The target was the Mut7-C RNAse domain-containing protein from Nitrospirota: MKFIADAMLGRLAKWLRILGFDVLYYPDVEDKEVLRIARQQERTILTRDTRLSKSKGLPGVIFINKDDVFDQLGQIGTLLDLRNAGLCGRCAICNGLLVDVSQKEEVRDIVPEFIYISSAGFKRCQNCGKVYWEGSHHRRIMERVEEVLSASSEQMAGGEEDKH

The starting design was an 81-residue minibinder: QLFDFADPDLFFIAFGLDPDDDSPASREVRRALHEFLAEQGNGRPSRRTKAKADRVLRAFHEAYEQGRRLTPEEAAEALEQ

A model of the two together, with the target as the first chain:
């Protein structure tokens, strides 16, 4: 499933890209252009605009009514399986596919020294060249995401007694 | 799972800090990370900018491994080591 986010959802789009989802986002995009791209590329629209959520002839629309990005992720988690996210990681900046850096020496002067010596590996965006790495930071973020998904799963599973 | 610091807000969230904190310490840390990310996007960061980002990342990593949260003030102090 592919997405396009309206201009109000830039932070959510970055998070979904980190989690491995294909999400288009353009900070200055008008609603008319969002609709055009969604139809042309068969993308589900992520929007906070009730008028846009009621438009016809769209592949899909998800209305986001939360302000905080983690509450937004919790809302989407009731519709998507975010627990399998991150399998294919995408560039948070441009939505490009990431490829392995075969020799880490290529990024020695680009990344902080601690990251260079401690990381298991590096990836680079095919489109914009942005360098990415694995480390304890992503583990902490996935723990935070799991907290949000567990709360959503309690509602889906009907297990109201399970508080985490 | 792949992860990066494309946005200092993601960094703050990862370490349990409030990304909307507007204290002088938080602004200083956020500015240093923004400088690193901007220079990385334009090629190779300067040694000074890379070193500042490195010190903050080490401080956050060490606190995380100890099961505690780094405060914005402690992060800002790390910039100046």
């Amino acid at each position: 499933m592919k997405f396009i986010a309206d201009a109000m959802l830039g932070r959510l789009a970055k998070w979904l890209r980190i989690l491995g989802f294909d999400v288009l986002y353009y900070p200055d995009v008008e609603d008319k252009e969002v609709l055009r791209i969604a139809r042309q590329q068969e993308r589900t629209i992520l929007t906070r605009d009730t008028r846009l959520s009621k438009s016809k002839g769209l592949p899909g629309v998800i209305f986001i009514n939360k302000d905080d990005v983690f509450d937004q992720l919790g809302q989407i988690g009731t519709l998507l399986d975010l627990r399998n996210a991150g399998l294919c990681g995408r560039c948070a900046i441009c939505n490009g596919l990431l490829v392995d850096v075969s020799q880490k020496e290529e990024v020695r002067d680009i990344v902080p020294e601690f990251i260079y010596i401690s990381s298991a590996g590096f990836k680079r965006c095919q489109n914009c060249g942005k360098v990415y790495w694995e480390g304890s930071h992503h583990r902490r973020i996935m723990e935070r995401v799991e907290e949000v998904l567990s709360a959503s799963s309690e509602q889906m599973a009907g297990g109201e007694e399970d508080k985490h | 799972q792949l992860f990066d610091f494309a946005d200092p807000d993601l960094f703050f969230i990862a370490f349990g800090l409030d990304p909307d904190d507007d204290s002088p310490a938080s602004r200083e840390v956020r500015r240093a990370l923004h400088e690193f990310l901007a220079e990385q996007g334009n090629g190779r960061p300067s040694r000074r900018t890379k070193a500042k980002a490195d010190r903050v990342l080490r401080a956050f990593h060490e606190a995380y491994e100890q099961g505690r949260r780094l405060t914005p003030e402690e992060a800002a102090e790390a910039l100046e080591q």

The binder's N-terminal loop lay along the target's Tyr132 and Trp133. Its first helix met the hydrophobic Trp15, Ile18 and Ile141, bordered by the positively charged Arg11 and Lys14. Its other helices covered the target's Asp109 to Ile115 and reached the helix beginning at Ser136. All structures and effects here were computed, with each verdict coming from a predicted interface rather than an experiment. Each design was compared with the best so far, called the reference.

## Design 1: positions 10 and 53

With tyrosine in place of Leu10 and glycine in place of Ala53, the predicted effect was negative. Leu10, in the first helix, had rested against the target's Trp15 and Ile18, while Ala53 only grazed Pro112. The variant could not be placed reliably. Tyrosine may have crowded the patch, or glycine may have loosened the third helix.

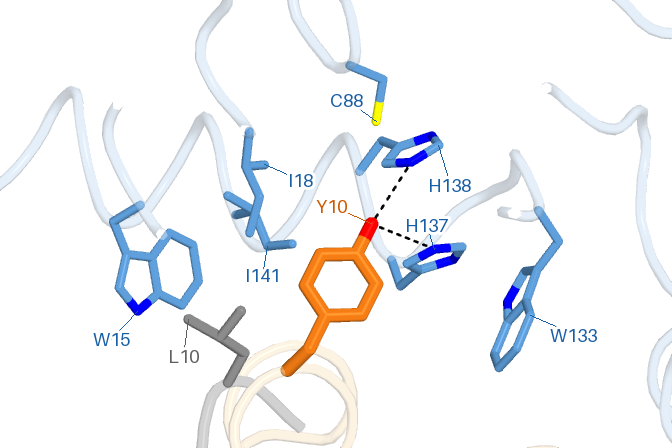
Tyrosine (orange) in place of Leu10 (gray), with target residues including Trp15, Ile18 and Ile141 in blue. Each close-up shows one of several predicted models, with close polar atoms joined by dashes; a bond that most other predictions lack is treated as absent in the text.

## Design 2: positions 44 and 64

Tyrosine in place of Arg44 and tryptophan in place of Tyr64 had a neutral predicted effect. Loop position 44 kept touching the target's Asp109 but lost the salt bridge. Position 64, in the third helix, gave up a hydrogen bond to the target's Glu143 and lay against Arg139 and Arg140. Neither polar link appeared essential.

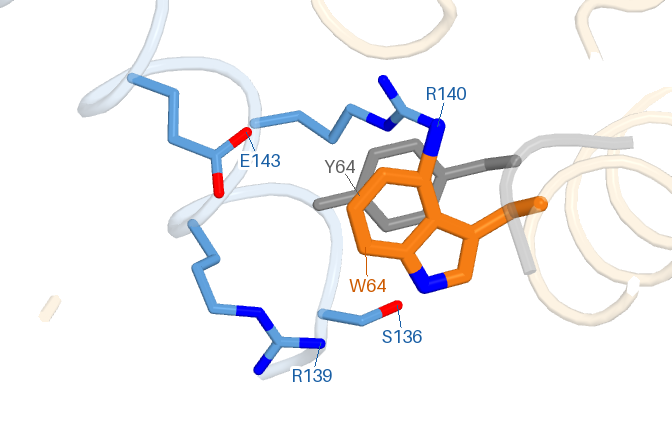
Tryptophan in place of Tyr64, with the target's Ser136, Arg139, Arg140 and Glu143.

## Design 3: positions 2 and 15

Histidine in place of Leu2 and leucine in place of Phe15 left the prediction about the same. Leu2 had touched the target's Lys123 and Glu134, and Phe15 its His137. Both replacements merely brushed the surface, suggesting that those contacts contributed little.

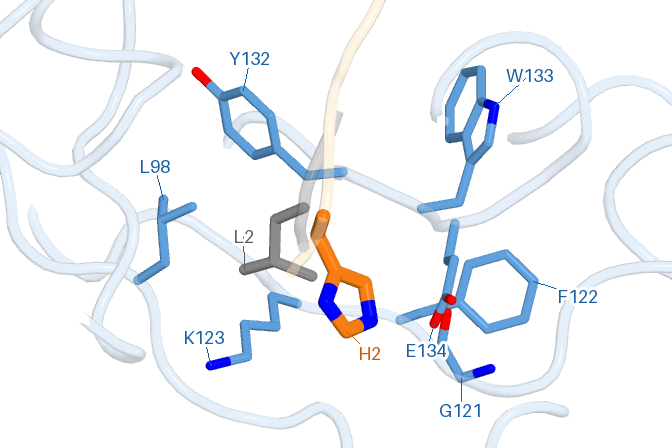
Histidine in place of Leu2, near the target's Lys123, Trp133 and Glu134.

## Design 4: positions 10 and 50

For valine in place of Leu10 and isoleucine in place of Lys50, the predicted effect was strongly positive. Val10 stayed against the target's Trp15 and exchanged Ile18 for Ile141. In the third helix, Lys50 had hydrogen-bonded to the backbone of the target's Arg108, whereas Ile50 made nonpolar contact with Ile110. The binder's Phe3 also gained contact with Lys123 and Tyr132. Compact hydrophobic side chains may have seated the binder better, though neither change was tested alone. Both entered the reference.

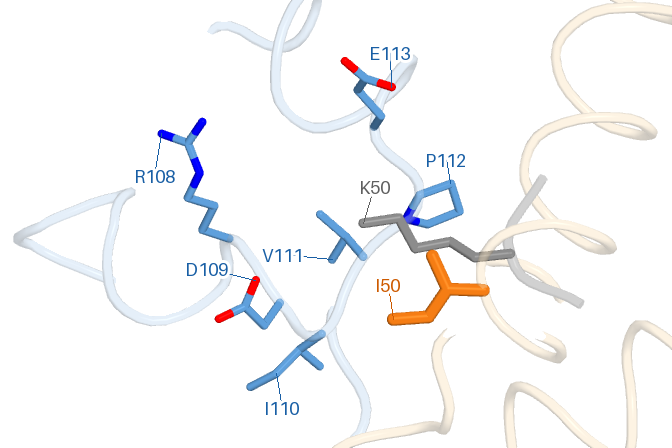
Isoleucine in place of Lys50, beside the target's Arg108 to Glu113.

## Design 5: positions 5 and 9

Tyrosine in place of Phe5, with valine in place of Asp9, had a strongly negative predicted effect. In the N-terminal loop, Tyr5 kept the contacts with the target's Ile18, Ala92 and Tyr132. In the first helix, Val9 lost aspartate's salt bridges to the target's Arg11 and Lys14. Lost charge pairing was the more visible explanation, although a hydroxyl in a nonpolar setting could also have been costly.

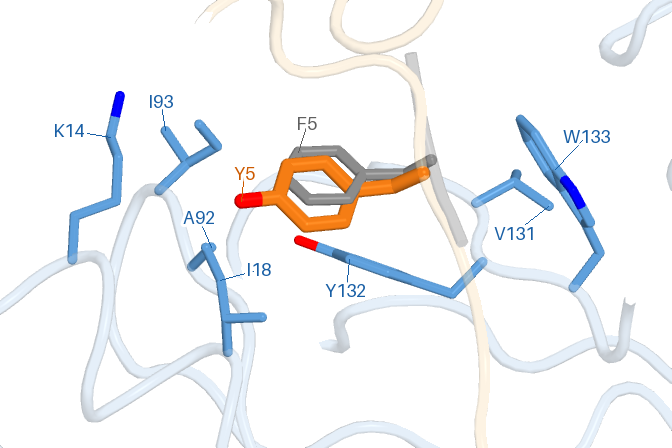
Tyrosine in place of Phe5, among the target's Ile18, Ala92, Ile93 and Tyr132.

## Design 6: positions 3 and 9

With asparagine in place of Phe3 and lysine in place of Asp9, the predicted effect was sharply negative. No dependable binding arrangement emerged. Asparagine probably could not cover the surface that Phe3 had spanned, the target's Phe122, Lys123 and Tyr132 to Glu134. Lysine would have brought a positive charge toward the target's Arg11 and Lys14.

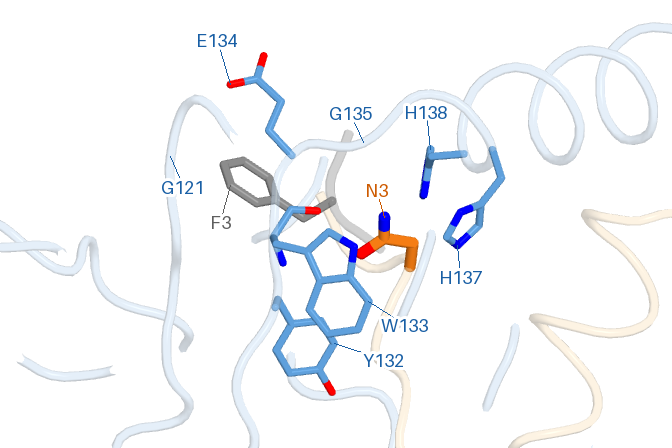
Asparagine in place of Phe3, overlaid on the reference pose near the target's Tyr132, Trp133 and Glu134.

## Design 7: positions 1 and 64

Asparagine in place of Gln1 and methionine in place of Tyr64 gave a negative predicted effect. Position 1 hardly met the target in either form. Tyr64 had hydrogen-bonded to the target's Arg139 and leaned on Arg140, while Met64 touched Ser136. The binder shifted, and its Leu2 and Phe3 lost contacts, so the cost may have arisen partly away from the changes.

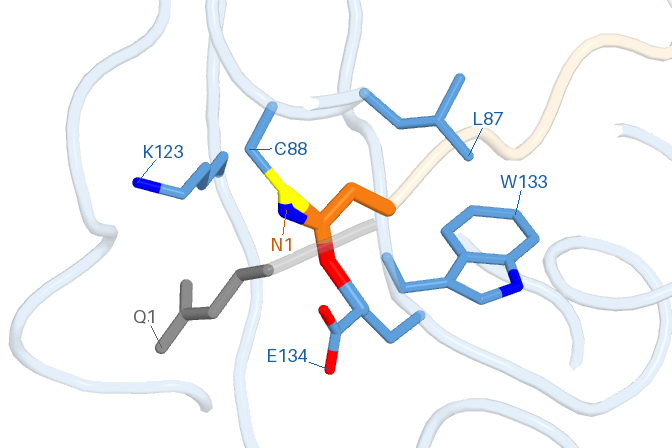
Asparagine in place of Gln1, with the old binder overlaid on the new pose near the target's Leu87, Cys88 and Glu134.

## Design 8: positions 7 and 40

When tyrosine stood in place of both Asp7 and Gln40, the predicted effect was strongly negative. Asp7, in the loop, had formed a salt bridge with the target's Lys14. Gln40, in the second helix, had hydrogen-bonded to the target backbone at Ile110 and Val131. The variant's placement was uncertain, but a bulky, neutral ring seemed unlikely to fill either role.

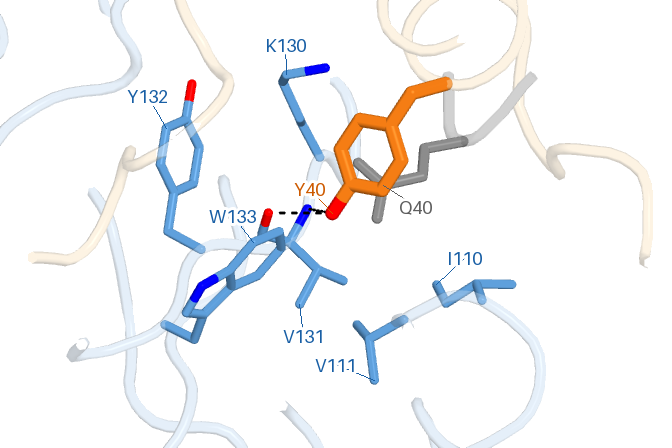
Tyrosine in place of Gln40, with the target's Ile110, Val111, Lys130 and Val131.

## Design 9: positions 3 and 4

The predicted effect of leucine in place of Phe3 and glycine in place of Asp4 was negative. Both new residues only skimmed the target. Asp4 had paired its backbone with the target's Trp133 and hydrogen-bonded to His137 and the His138 backbone. The binder's Phe5 also slipped off Ile18 and Ala92, consistent with a less firmly seated loop.

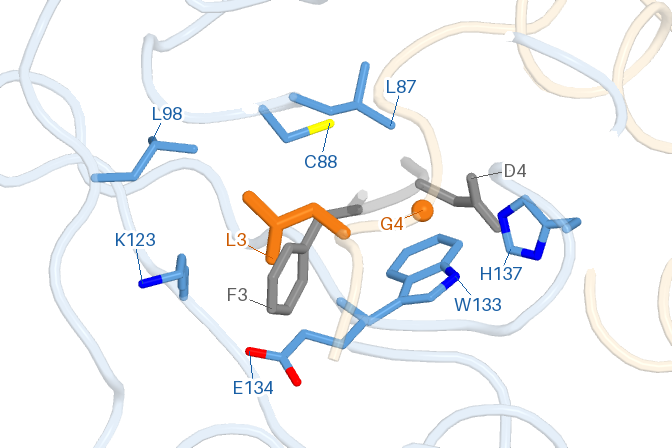
Leucine and glycine in place of Phe3 and Asp4, near the target's Lys123, Trp133 and His137.

## Design 10: positions 36 and 64

Tyrosine in place of Phe36 and glutamine in place of Tyr64 made no clear predicted difference. In the second helix, position 36 traded packing along the target's Ile110 to Pro112 for a hydrogen bond to the Ile110 backbone. Gln64 bonded to the target's His137, while the binder's Asp4 lost its backbone pairing with Trp133. Gains and losses may have cancelled.

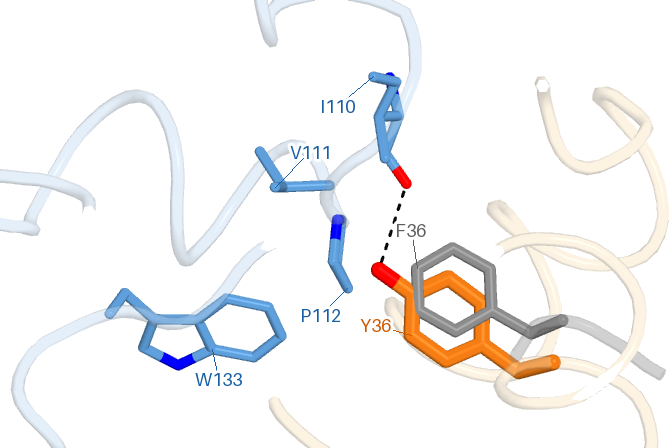
Tyrosine in place of Phe36, beside the target's Ile110, Val111, Pro112 and Trp133.

## Design 11: positions 37 and 45

With methionine in place of Leu37 and valine in place of Pro45, the predicted effect was negative. Position 37, in the second helix, left the target's Lys130 for Ile93 and lost a backbone hydrogen bond. Val45 still touched the target's Ile110, though it lacked proline's loop-stiffening ring. Binder residues 3 to 5 also shed contacts, for no evident local reason.

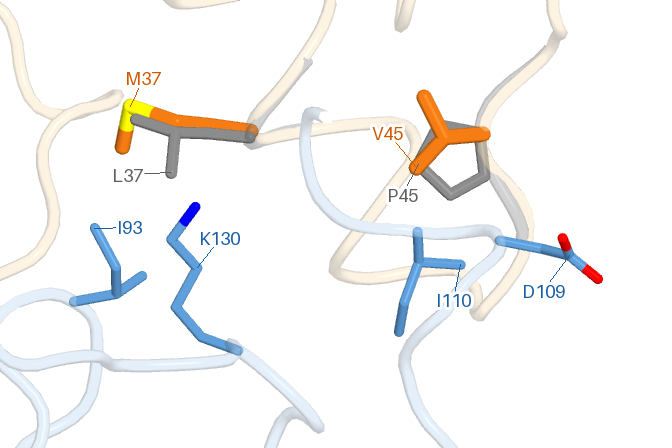
Methionine and valine in place of Leu37 and Pro45, with the target's Ile93, Asp109, Ile110 and Lys130.

## Design 12: positions 3 and 61

Tryptophan in place of Phe3 and tyrosine in place of His61 had a positive predicted effect. Trp3 retained phenylalanine's contacts and extended to the target's Gly121. In the third helix, Tyr61 stayed on the target's Phe114, reached Ile115 and hydrogen-bonded to Trp133. Either larger ring could have helped by covering more surface, and both were carried forward.

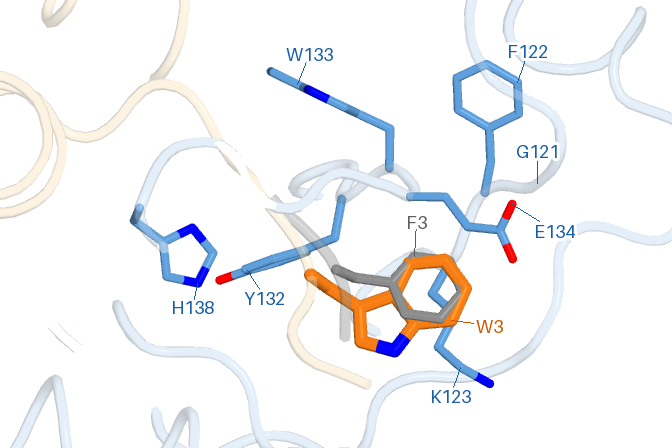
Tryptophan in place of Phe3, against the target's Gly121 to Lys123 and Tyr132 to Glu134.

## Design 13: positions 9 and 14

For glutamate in place of Asp9 and aspartate in place of Ala14, the predicted effect was positive. In the reference, Asp9 had paired only with the target's Lys14, whereas the longer Glu9 also reached Arg11. Further along the first helix, Ala14 had scarcely met the target. Asp14 hydrogen-bonded to its His137, touched Ile141 and made a backbone hydrogen bond to Arg140. Acids plausibly suited these basic surroundings, and the reference took on both.

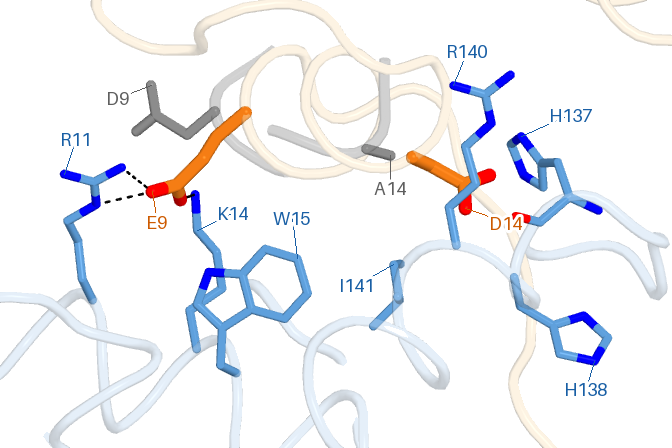
Glutamate and aspartate in place of Asp9 and Ala14, with the target's Arg11, Lys14, His137 and Arg140.

## Design 14: positions 2 and 14

Phenylalanine in place of Leu2, with alanine in place of Asp14, was neutral in predicted effect. Phe2 kept the target's Ile18, His138 and Met142, adding Ile141 and a backbone hydrogen bond to His138. Ala14 lost aspartate's hydrogen bonds. Either the changes offset each other or Asp14 had contributed little. The reference stood.

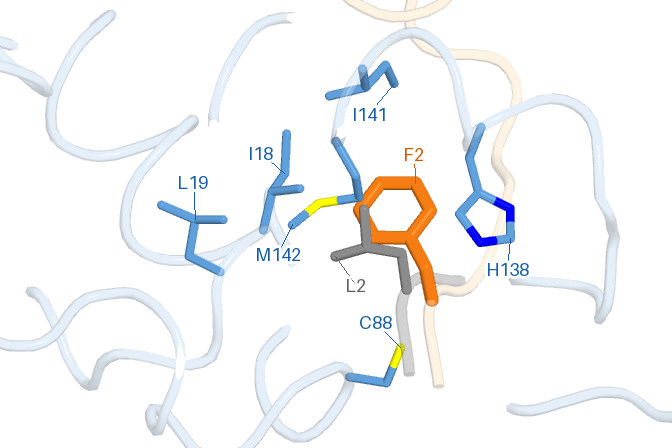
Phenylalanine in place of Leu2, among the target's Ile18, His138, Ile141 and Met142.

## Design 15: positions 5 and 10

Lysine in place of Phe5 and isoleucine in place of Val10 produced a large negative predicted effect. The variant had no trustworthy placement. Phe5 had nestled among the target's Ile18, Ala92, Ile93 and Tyr132, where burying a charge would probably be costly. Isoleucine may also have crowded the target's Trp15 and Ile18.

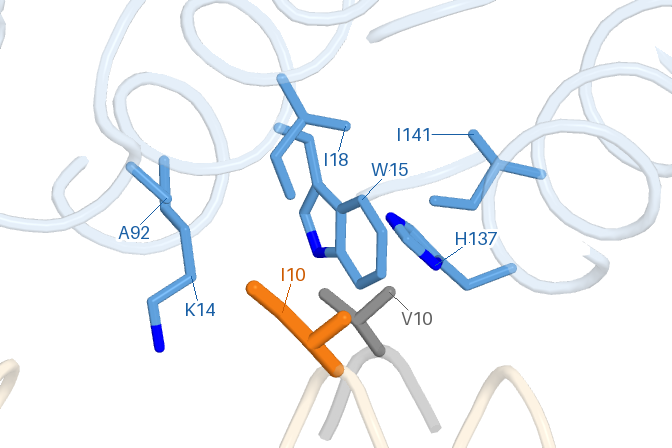
Isoleucine in place of Val10, near the target's Trp15, Ile18 and Ile141.

## What the target favored

Design 13 was the best overall, with a confidently modelled interface and a strongly positive predicted effect relative to the start. It carried Trp3, Glu9, Val10, Asp14, Ile50 and Tyr61: QLWDFADPEVFFIDFGLDPDDDSPASREVRRALHEFLAEQGNGRPSRRTIAKADRVLRAFYEAYEQGRRLTPEEAAEALEQ

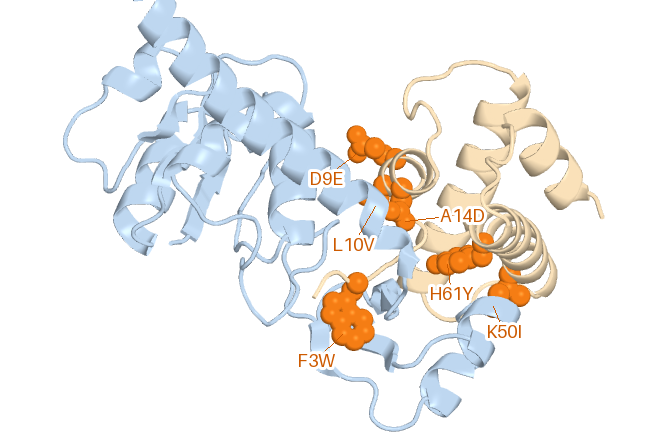
The final complex, with the target pale blue, the binder pale orange and side chains that differ from the start as orange spheres.

Because changes came in pairs, preferences at single positions remained inferences. The predictions favored a large aromatic at binder position 3 across the target's strands, phenylalanine at 5 and a compact hydrophobe at 10. They favored acids at 7 and 9, facing the target's Lys14 and Arg11. Along the target's Ile110 to Ile115, they favored a backbone-bonding glutamine at 40, isoleucine at 50 and tyrosine at 61. The case for aspartate at 14 was weaker, and positions 2, 15, 36, 44 and 64 tolerated some substitution.

The predictions disfavored designs that removed or reversed the charge at 9, shrank the ring at 3, put a charge at 5 or brought tyrosine into 7, 10 or 40. Replacing Leu37 and Pro45 together was also unfavorable.